Interface edits in a minibinder against peptidylamidoglycolate lyase

The target is peptidylamidoglycolate lyase from Erythrobacteraceae, possibly a single domain of it.

Target sequence: MKRIAVLAALALTACSGQTKPEDAPRAEVDGNWAEIPEGVAWGEVSAVDTDSHGHIFVLQRAGRDWKEPFPSDPIDDPVVFMFARNGKLLGRWGAGETVMPHGLSIDDTDNIWITDVQREQVLRFSHDGTLEMTIGARGRSDDVPDHFGRPTDVAFGRDTVFVADGYANSRIAVFDRQGNFLSQWGHEGSGAGGLAVPHSVAVKDGKVYVADRENRRIKMFSEGGRLLETYNTPGYPYAVKPLGQGYFVSVEGRDASDREGAIVRVWRPDGTIERILDASGEGPTKGHDLAIGGDGTIYLADPEGKRVLTFELAQTTEDE

Starting binder sequence: MSPELEREMDEVFDRVGLTPEQREAAKHIIARFLEHSAHWRQLGEAERRASGERVARAIRRDMN

This is the structural model for those sequences.
């Protein structure tokens, strides 16, 4: 009921399909949602996701800036923060575990998976922060099938793990849940089989959505890597998340002129636009990742603003 | 990388405005494409330059 009615309401505001990114209505964003303890200063916020209980996990880099050359020592401060829906802090962990963390994704058993572009690994943590498994060879940047080249994101099929191995390898790499390599697809390029910095990967109903960032498009594949659809975006999409029934949401962290921002689009299954919002907050904003709460709240990771921005979006869920 | 390809990529990286550290990171990525991608090795000059520009912009602008 709410899922359908909310999408219909959003459709009324975006029905013409003539909206340019710079003409998008501004969302009513909240830049102060997270109750961060006194004395704690967040750094670049790169990722956000939700667990099966509605907790919001936020990945941030503390005092480590994304600046070449990347250091080799781990970040000493906690990088993972867990919140209640109302922004109350419930826990934090991950000190000493990551070097340059980038993506964070939560699987169907509430394990936390993090990509680390300097460690060159995908790390799986228990819900309370114990490191349980790694994929990749620590510190080795290459294209050996079970190694990585600055991996950006991870997502899950029923028995599989999809890694966007985005910056240096331009591929989607597929593993089983025990970290064994199964297959891969993609190469650097702009053609049908090409990817340029696949920055986000998400899986729903047998479809693999990839933000093909530097090609300014979203690609949808079968789980076997067969290209099913391409959705061109005016700006550079940093994240894509399925809503169910073929709907999905994307955020562009840069516009076509390379200006940072946070244009959010809700896509219909036929590739037309249901809704466009400018989710920029006060001051500098880069829409880097997003998560959709069960109540329709969007959580936007903003590394430039060093915060999570929240705003309302029509809720669509296929979750049982 | 051959001296010609290195000069080609340096021209792209100069236009994008990479720092010396960013240039080294970008060169390592291009070298990996060259070593391990048959598709990339078959690109013409214009396509190689476009690929180099995408890499350079990703390194320079995407601090994340």
């Amino acid at each position: 009921m709410k899922r359908i009615a909310v999408l219909a309401a959003l459709a009324l505001t975006a029905c013409s399909g003539q909206t340019k990114p710079e003409d998008a209505p501004r969302a009513e964003v909240d830049g102060n949602w997270a109750e961060i303890p006194e004395g704690v200063a967040w750094g670049e916020v790169s990722a956000v996701d939700t667990d099966s209980h509605g907790h919001i996990f936020v990945l941030q880099r503390a005092g480590r800036d994304w600046k070449e050359p990347f250091p080799s020592d781990p970040i000493d401060d906690p990088v993972v923060f867990m919140f209640a829906r109302n922004g109350k802090l419930l826990g934090r962990w991950g000190a000493g575990e990551t070097v340059m963390p980038h993506g964070l994704s939560i699987d169907d058993t509430d394990n936390i998976w993090i990509t680390d572009v300097q460690r060159e690994q995908v790390l799986r943590f228990s819900h309370d922060g114990t490191l349980e498994m790694t994929i990749g060879a620590r510190g080795r940047s290459d294209d050996v099938p079970d190694h990585f080249g600055r991996p950006t994101d991870v997502a899950f099929g029923r028995d599989t793990v999809f890694v966007a191995d985005g910056y240096a390898n331009s591929r989607i790499a597929v593993f089983d849940r025990q970290g064994n390599f199964l297959s891969q697809w993609g190469h650097e390029g702009s053609g049908a089989g090409g990817l340029a910095v696949p920055h986000s990967v998400a899986v729903k109903d047998g479809k693999v959505y990839v933000a093909d960032r530097e090609n300014r498009r979203i690609k949808m594949f079968s789980e076997g890597g067969r290209l099913l659809e391409t959705y061109n975006t005016p700006g550079y999409p940093y994240a894509v998340k399925p809503l169910g029934q073929g709907y999905f949401v994307s955020v562009e962290g840069r516009d076509a002129s390379d200006r940072e921002g946070a244009i959010v689009r809700v896509w219909r299954p036929d590739g037309t636009i249901e809704r466009i919002l400018d989710a920029s907050g006060e001051g500098p904003t880069k829409g880097h990742d997003l998560a959709i709460g069960g109540d329709g709240t969007i959580y936007l990771a903003d590394p430039e603003g060093k915060r999570v921005l929240t705003f309302e979006l029509a809720q669509t869920t296929e979750d049982e | 990388m051959s001296p010609e390809l290195e000069r080609e990529m340096d021209e792209v990286f100069d236009r994008v405005g990479l720092t010396p550290e960013q240039r080294e990171a970008a060169k390592h990525i291009i070298a990996r494409f060259l070593e391990h991608s048959a598709h990339w090795r078959q690109l013409g000059e214009a396509e190689r330059r476009a690929s180099g520009e995408r890499v350079a912009r990703a390194i320079r602008r995407d601090m994340n």

All structures and changes in binding described here are computed, and none is measured.

1. The first variant applies E21A+W40Q+R57A+N64S to the starting binder, the initial reference. E21 rests against target E68 and P69, W40 grazes E188, R57 forms a salt bridge with D258, and the terminal N64 hydrogen-bonds to target residues including R61, H102 and H288. The modelled interaction gets much weaker. No reliable binding mode emerges, and the loss cannot be assigned to one edit.

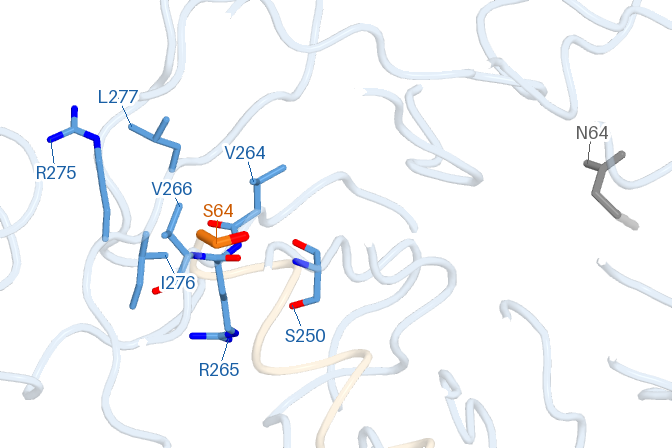
N64S overlaid on the reference pose, with target S250, R265 and R275; close-ups show old side chains in gray, new ones in orange and target residues in blue. Here and below, any dashes link polar atoms that lie close in one sampled model; a bond that most other predictions lack is treated as absent in the text.

2. F33G removes a helix 2 ring that lies against target A168 and E188. This is expected to reduce affinity greatly. The variant has no dependable placement, probably because glycine both gives up the packing and loosens the helix.

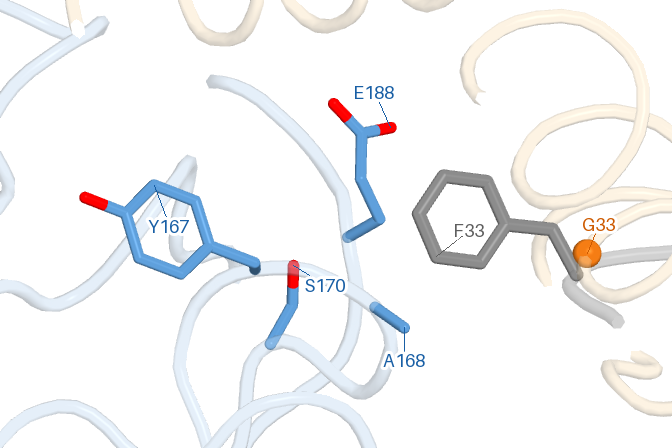
F33G with target Y167, A168, S170 and E188.

3. R32Y replaces an arginine that hydrogen-bonds to target S141 and leans on D142. The modelled interaction weakens sharply, and the complex becomes uncertain. A rigid ring may fit poorly against this polar loop.

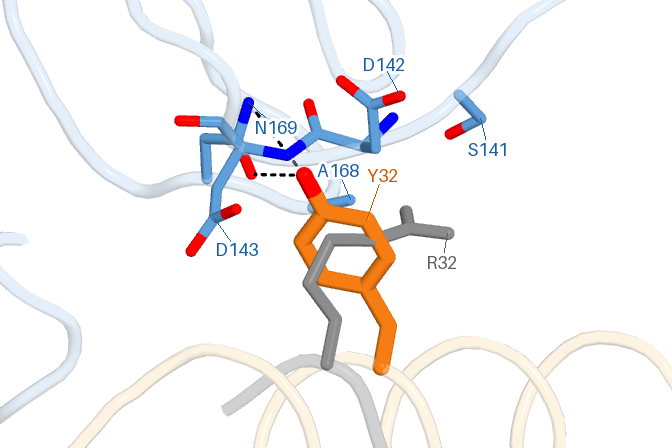
R32Y with target S141, D142, D143 and N169.

4. Q22N shortens a helix 2 side chain that only brushes target E68. A large reduction in affinity is expected, with no well-defined complex. So marginal a contact does not explain the result.

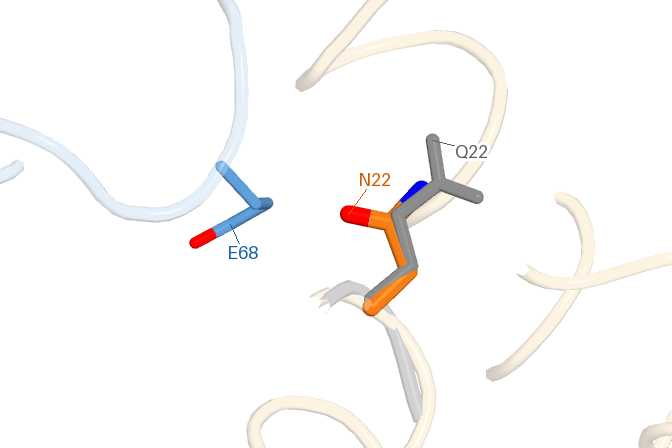
Q22N overlaid on the reference pose, with target E68.

5. In R15E+E21Q+A31R+R32K, binder R15 and A31 have no lasting target contact, while E21 meets target E68 and P69, and R32 bonds to S141. The modelled interaction is far weaker. No trustworthy structure results; altered bonding at S141 could contribute, but no edit is isolated.

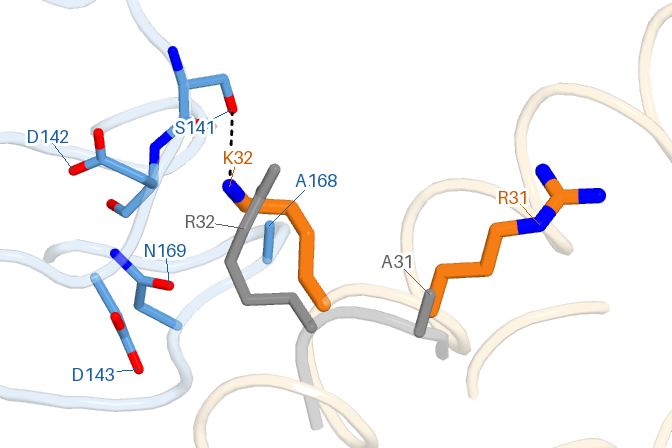
R32K+A31R with target S141, D142, D143 and N169.

6. A25P+R54Q+R57N+A58F changes both long helices. Binder A25 touches target E68, R54 and R57 form salt bridges with E188 and D258, and A58 sits against Y167 and E214. The combination is expected to reduce affinity severely. Its position on the target is unresolved, and lost charges, a helical proline and a crowding ring are all plausible causes.

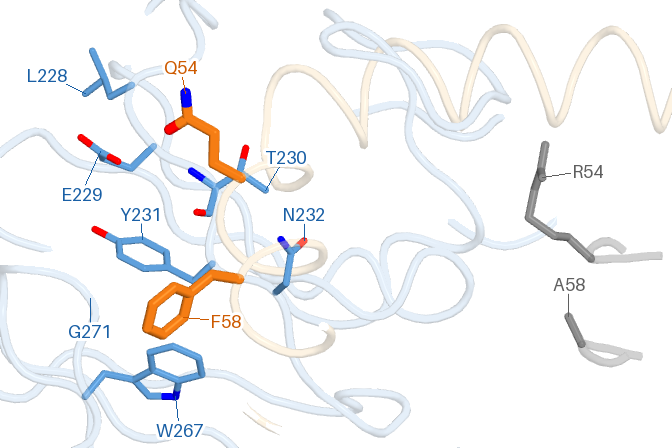
R54Q+A58F overlaid on the reference pose, with target E229, Y231 and W267.

7. The next variant is R32Q+E35R+H36N+R61V. Binder R32 and H36 hydrogen-bond to target S141 and D143, respectively, E35 has no stable partner, and R61 contacts R254, D258 and K286. The modelled interaction gets much stronger, and this variant becomes the reference.

Q32 now bonds to target S141, N169 and the D142 backbone, N36 bonds to N169, and R35 skims S141 through D143. V61 stays against target R254 and D258 without the salt bridge. The amides probably suit the polar loops, and removing a negative charge near the target's aspartates may help, but the edits share the credit.

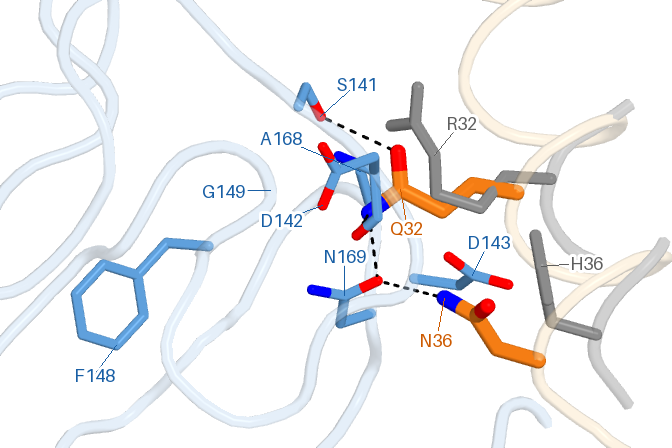
R32Q+H36N with target S141, D142, D143 and N169.

8. R57L replaces a helix 4 arginine that pairs with target D258 and hydrogen-bonds to Y236, despite the like charge of nearby R254. Affinity is expected to fall steeply. No convincing complex forms, suggesting that these polar bonds outweigh any repulsion from R254.

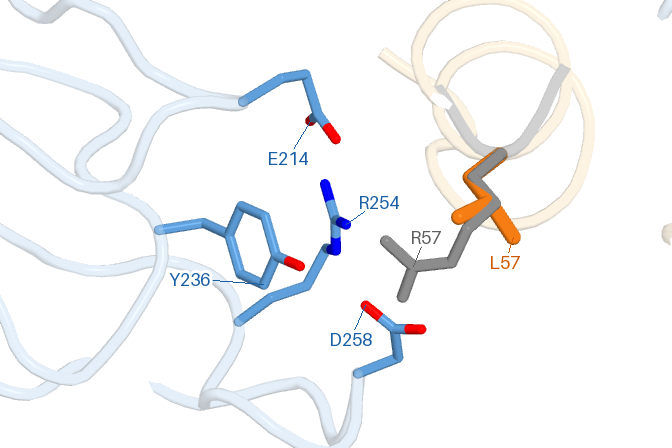
R57L with target E214, Y236, R254 and D258.

9. R54A truncates the arginine that forms a salt bridge with target E188 and lies against G189. The modelled interaction becomes much weaker. The binder finds no settled position, consistent with the charge pair anchoring helix 4.

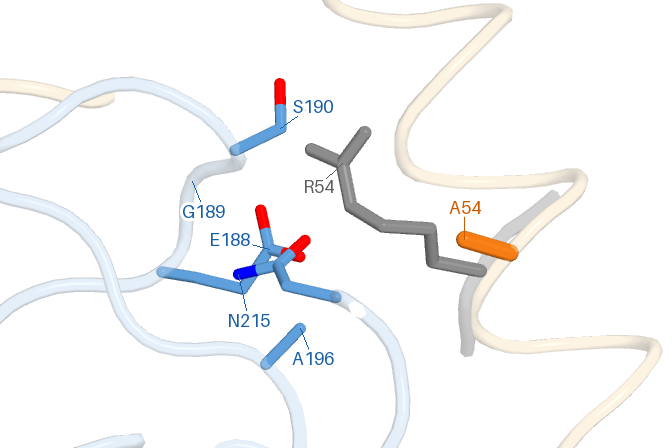
R54A overlaid on the reference pose, with target E188, G189 and A196.

10. H28R+Q32R+N36H+V61R restores three starting residues and adds an arginine. In the reference, H28 bonds to target S141, Q32 to S141, D142 and N169, and N36 to N169, while V61 touches R254 and D258. The edits are expected to reduce affinity substantially, and the placement is uncertain. Retaining binder R35 is therefore insufficient here, although H28R confounds the comparison with the start.

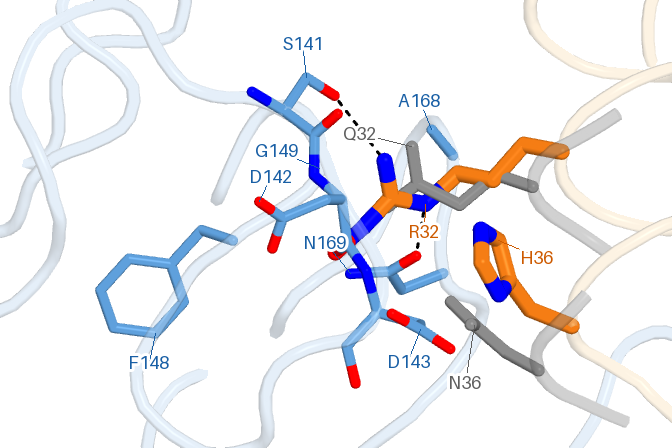
Q32R+N36H with target S141, D142, D143 and N169.

11. L34A trims a helix 2 residue with no persistent target contact. The modelled interaction gets stronger, and the edit joins the reference. A34 also stays clear of the target, and binder I29 loses its contact with target Y167. The contacts do not account for the gain, which may reflect packing within the binder.

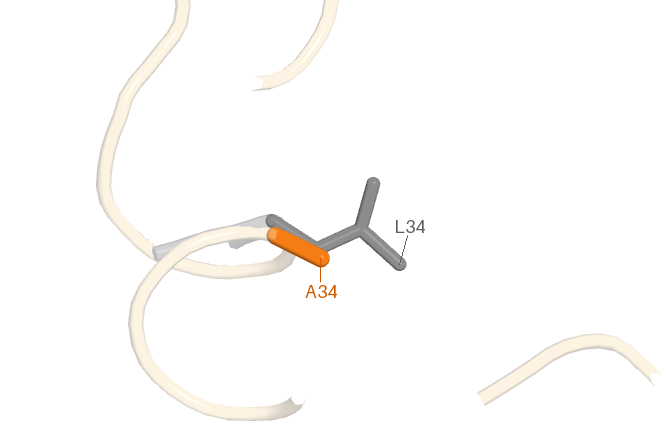
L34A, with no target residue near enough to be drawn.

12. R54Y puts a ring in place of the arginine paired with target E188. This edit is expected to reduce affinity considerably. Y54 hydrogen-bonds to E188 and fits against target A196, V197 and E214, but the salt bridge disappears, as does the bond from binder R35 to the target S141 backbone. Broader packing apparently cannot replace the charge.

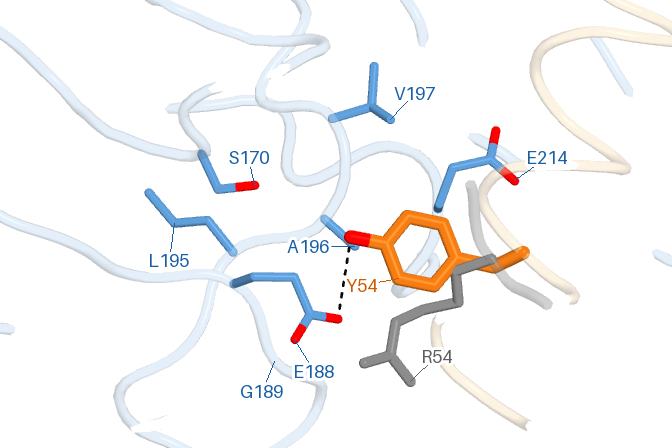
R54Y with target E188, A196, V197 and E214.

13. Q32H replaces the glutamine that bonds to target S141 and N169 and touches A168. The modelled interaction weakens markedly. H32 keeps the N169 bond and lies against D142 and A168, but both it and binder R35 lose their bonds to S141. The ring probably cannot span these partners as the flexible amide does.

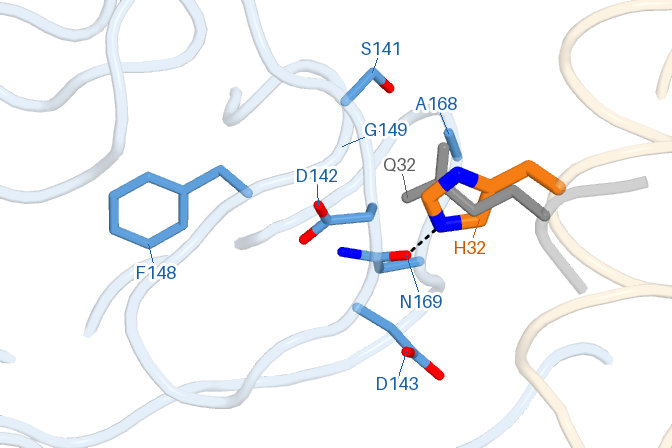
Q32H with target S141, D142, A168 and N169.

14. R57I substitutes a branched hydrophobic residue for the arginine bound to target Y236 and D258. A large drop in affinity is expected. I57 makes only glancing contact with target E214, R254 and D258. Binder R60 takes up a salt bridge with D258, apparently without compensating. As with leucine, the loss of polar bonding is the likely cause.

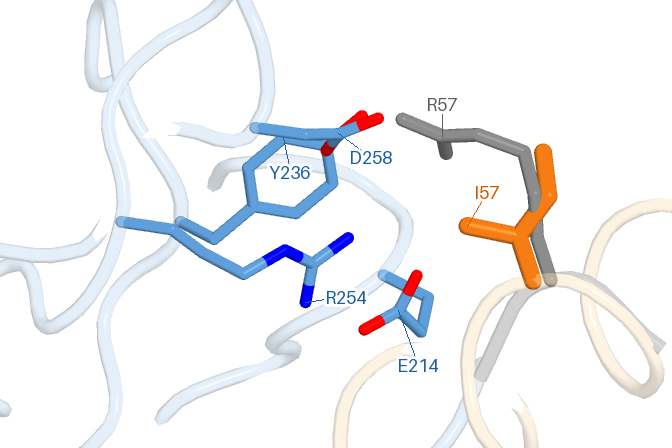
R57I with target E214, Y236, R254 and D258.

15. R54G removes the whole side chain that reaches target E188 and G189. The modelled interaction is far weaker, with no credible bound arrangement. Glycine may destabilize the helix, but the missing positive charge is what it shares with alanine and tyrosine here.

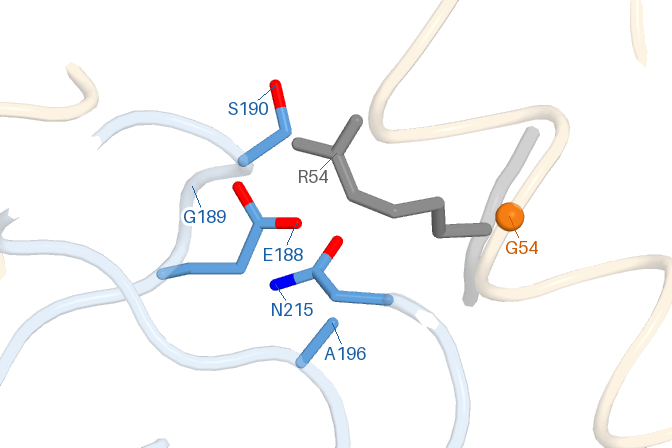
R54G overlaid on the reference pose, with target E188, G189 and A196.

16. H28V changes a helix 2 histidine that, in the current reference, no longer holds a target contact. The edit is expected to enhance affinity and is carried forward. V28 only grazes target R150. A smaller side chain may let neighboring residues settle against the target, though this faint contact does not establish a cause.

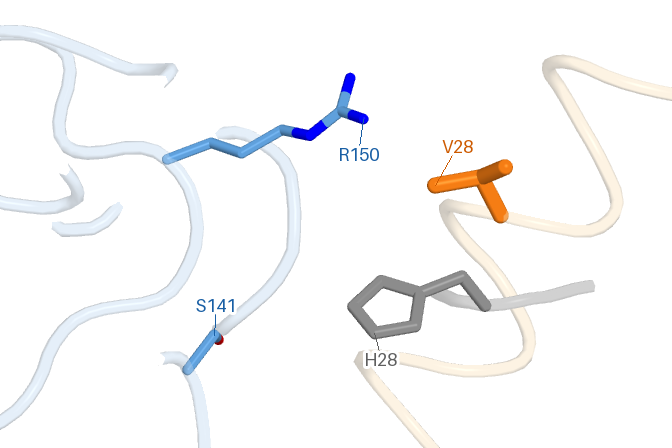
H28V with target S141 and R150.

17. N36F replaces an amide that hydrogen-bonds to target S141, N169 and the D142 backbone. The modelled interaction gets much weaker. The binder shifts, F36 rests on target R140, and binder Q32 loses its bonds to E120, R150 and the S141 side chain. The bulky nonpolar ring probably displaces helix 2 from its polar partners.

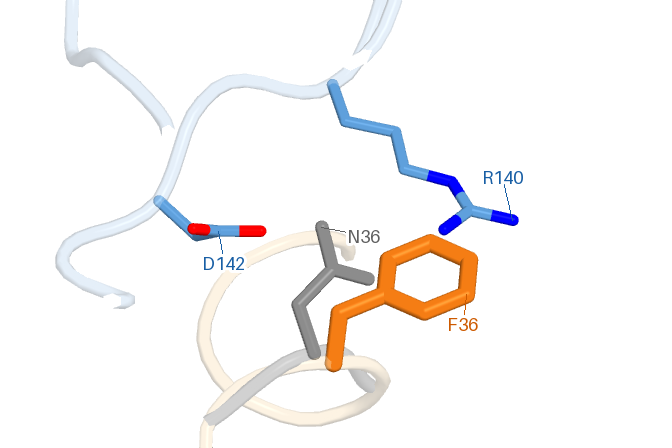
N36F with target R140 and D142, the previous binder overlaid on the new pose.

The best design is variant 16, which carries H28V+R32Q+L34A+E35R+H36N+R61V. Its interface is modelled with confidence, and its predicted interaction is much stronger than that of the start.

Final binder sequence: MSPELEREMDEVFDRVGLTPEQREAAKVIIAQFARNSAHWRQLGEAERRASGERVARAIRVDMN

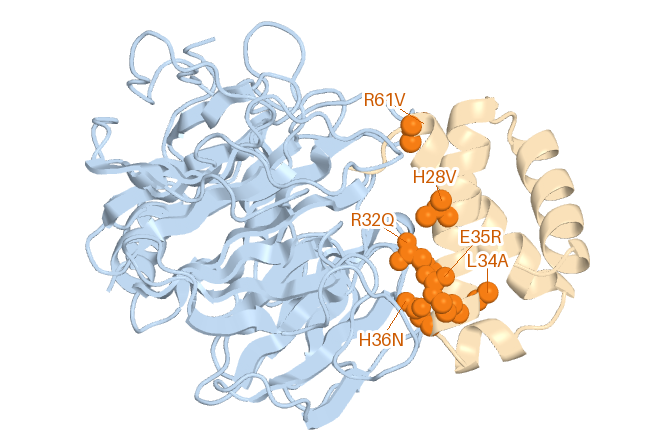
The final complex, with the target in pale blue, the binder in pale orange and side chains that differ from the start as orange spheres.

On helix 2, the predictions favor amides at binder positions 32 and 36. Q32 bonds to target E120, S141 and R150, and N36 to S141, D142 and N169, with binder R35 reaching the S141 backbone. The rings substituted at 32 and 36 are disfavored. Position 33 does suit a ring, which covers target A168 through S170 and E188. Smaller nonpolar residues are preferred at 28 and 34, for reasons the contacts leave unclear.

On helix 4, the predictions favor arginine at 54, paired with target E188, and at 57, although the latter's bond to D258 is not a steady feature of the final model. Uncharged replacements are best avoided at both, whereas valine is accommodated at 61. The binder's D62, M63 and N64 tail bonds to target residues including Y167, R213, H288 and K286. It appears worth preserving, though no variant tests it alone.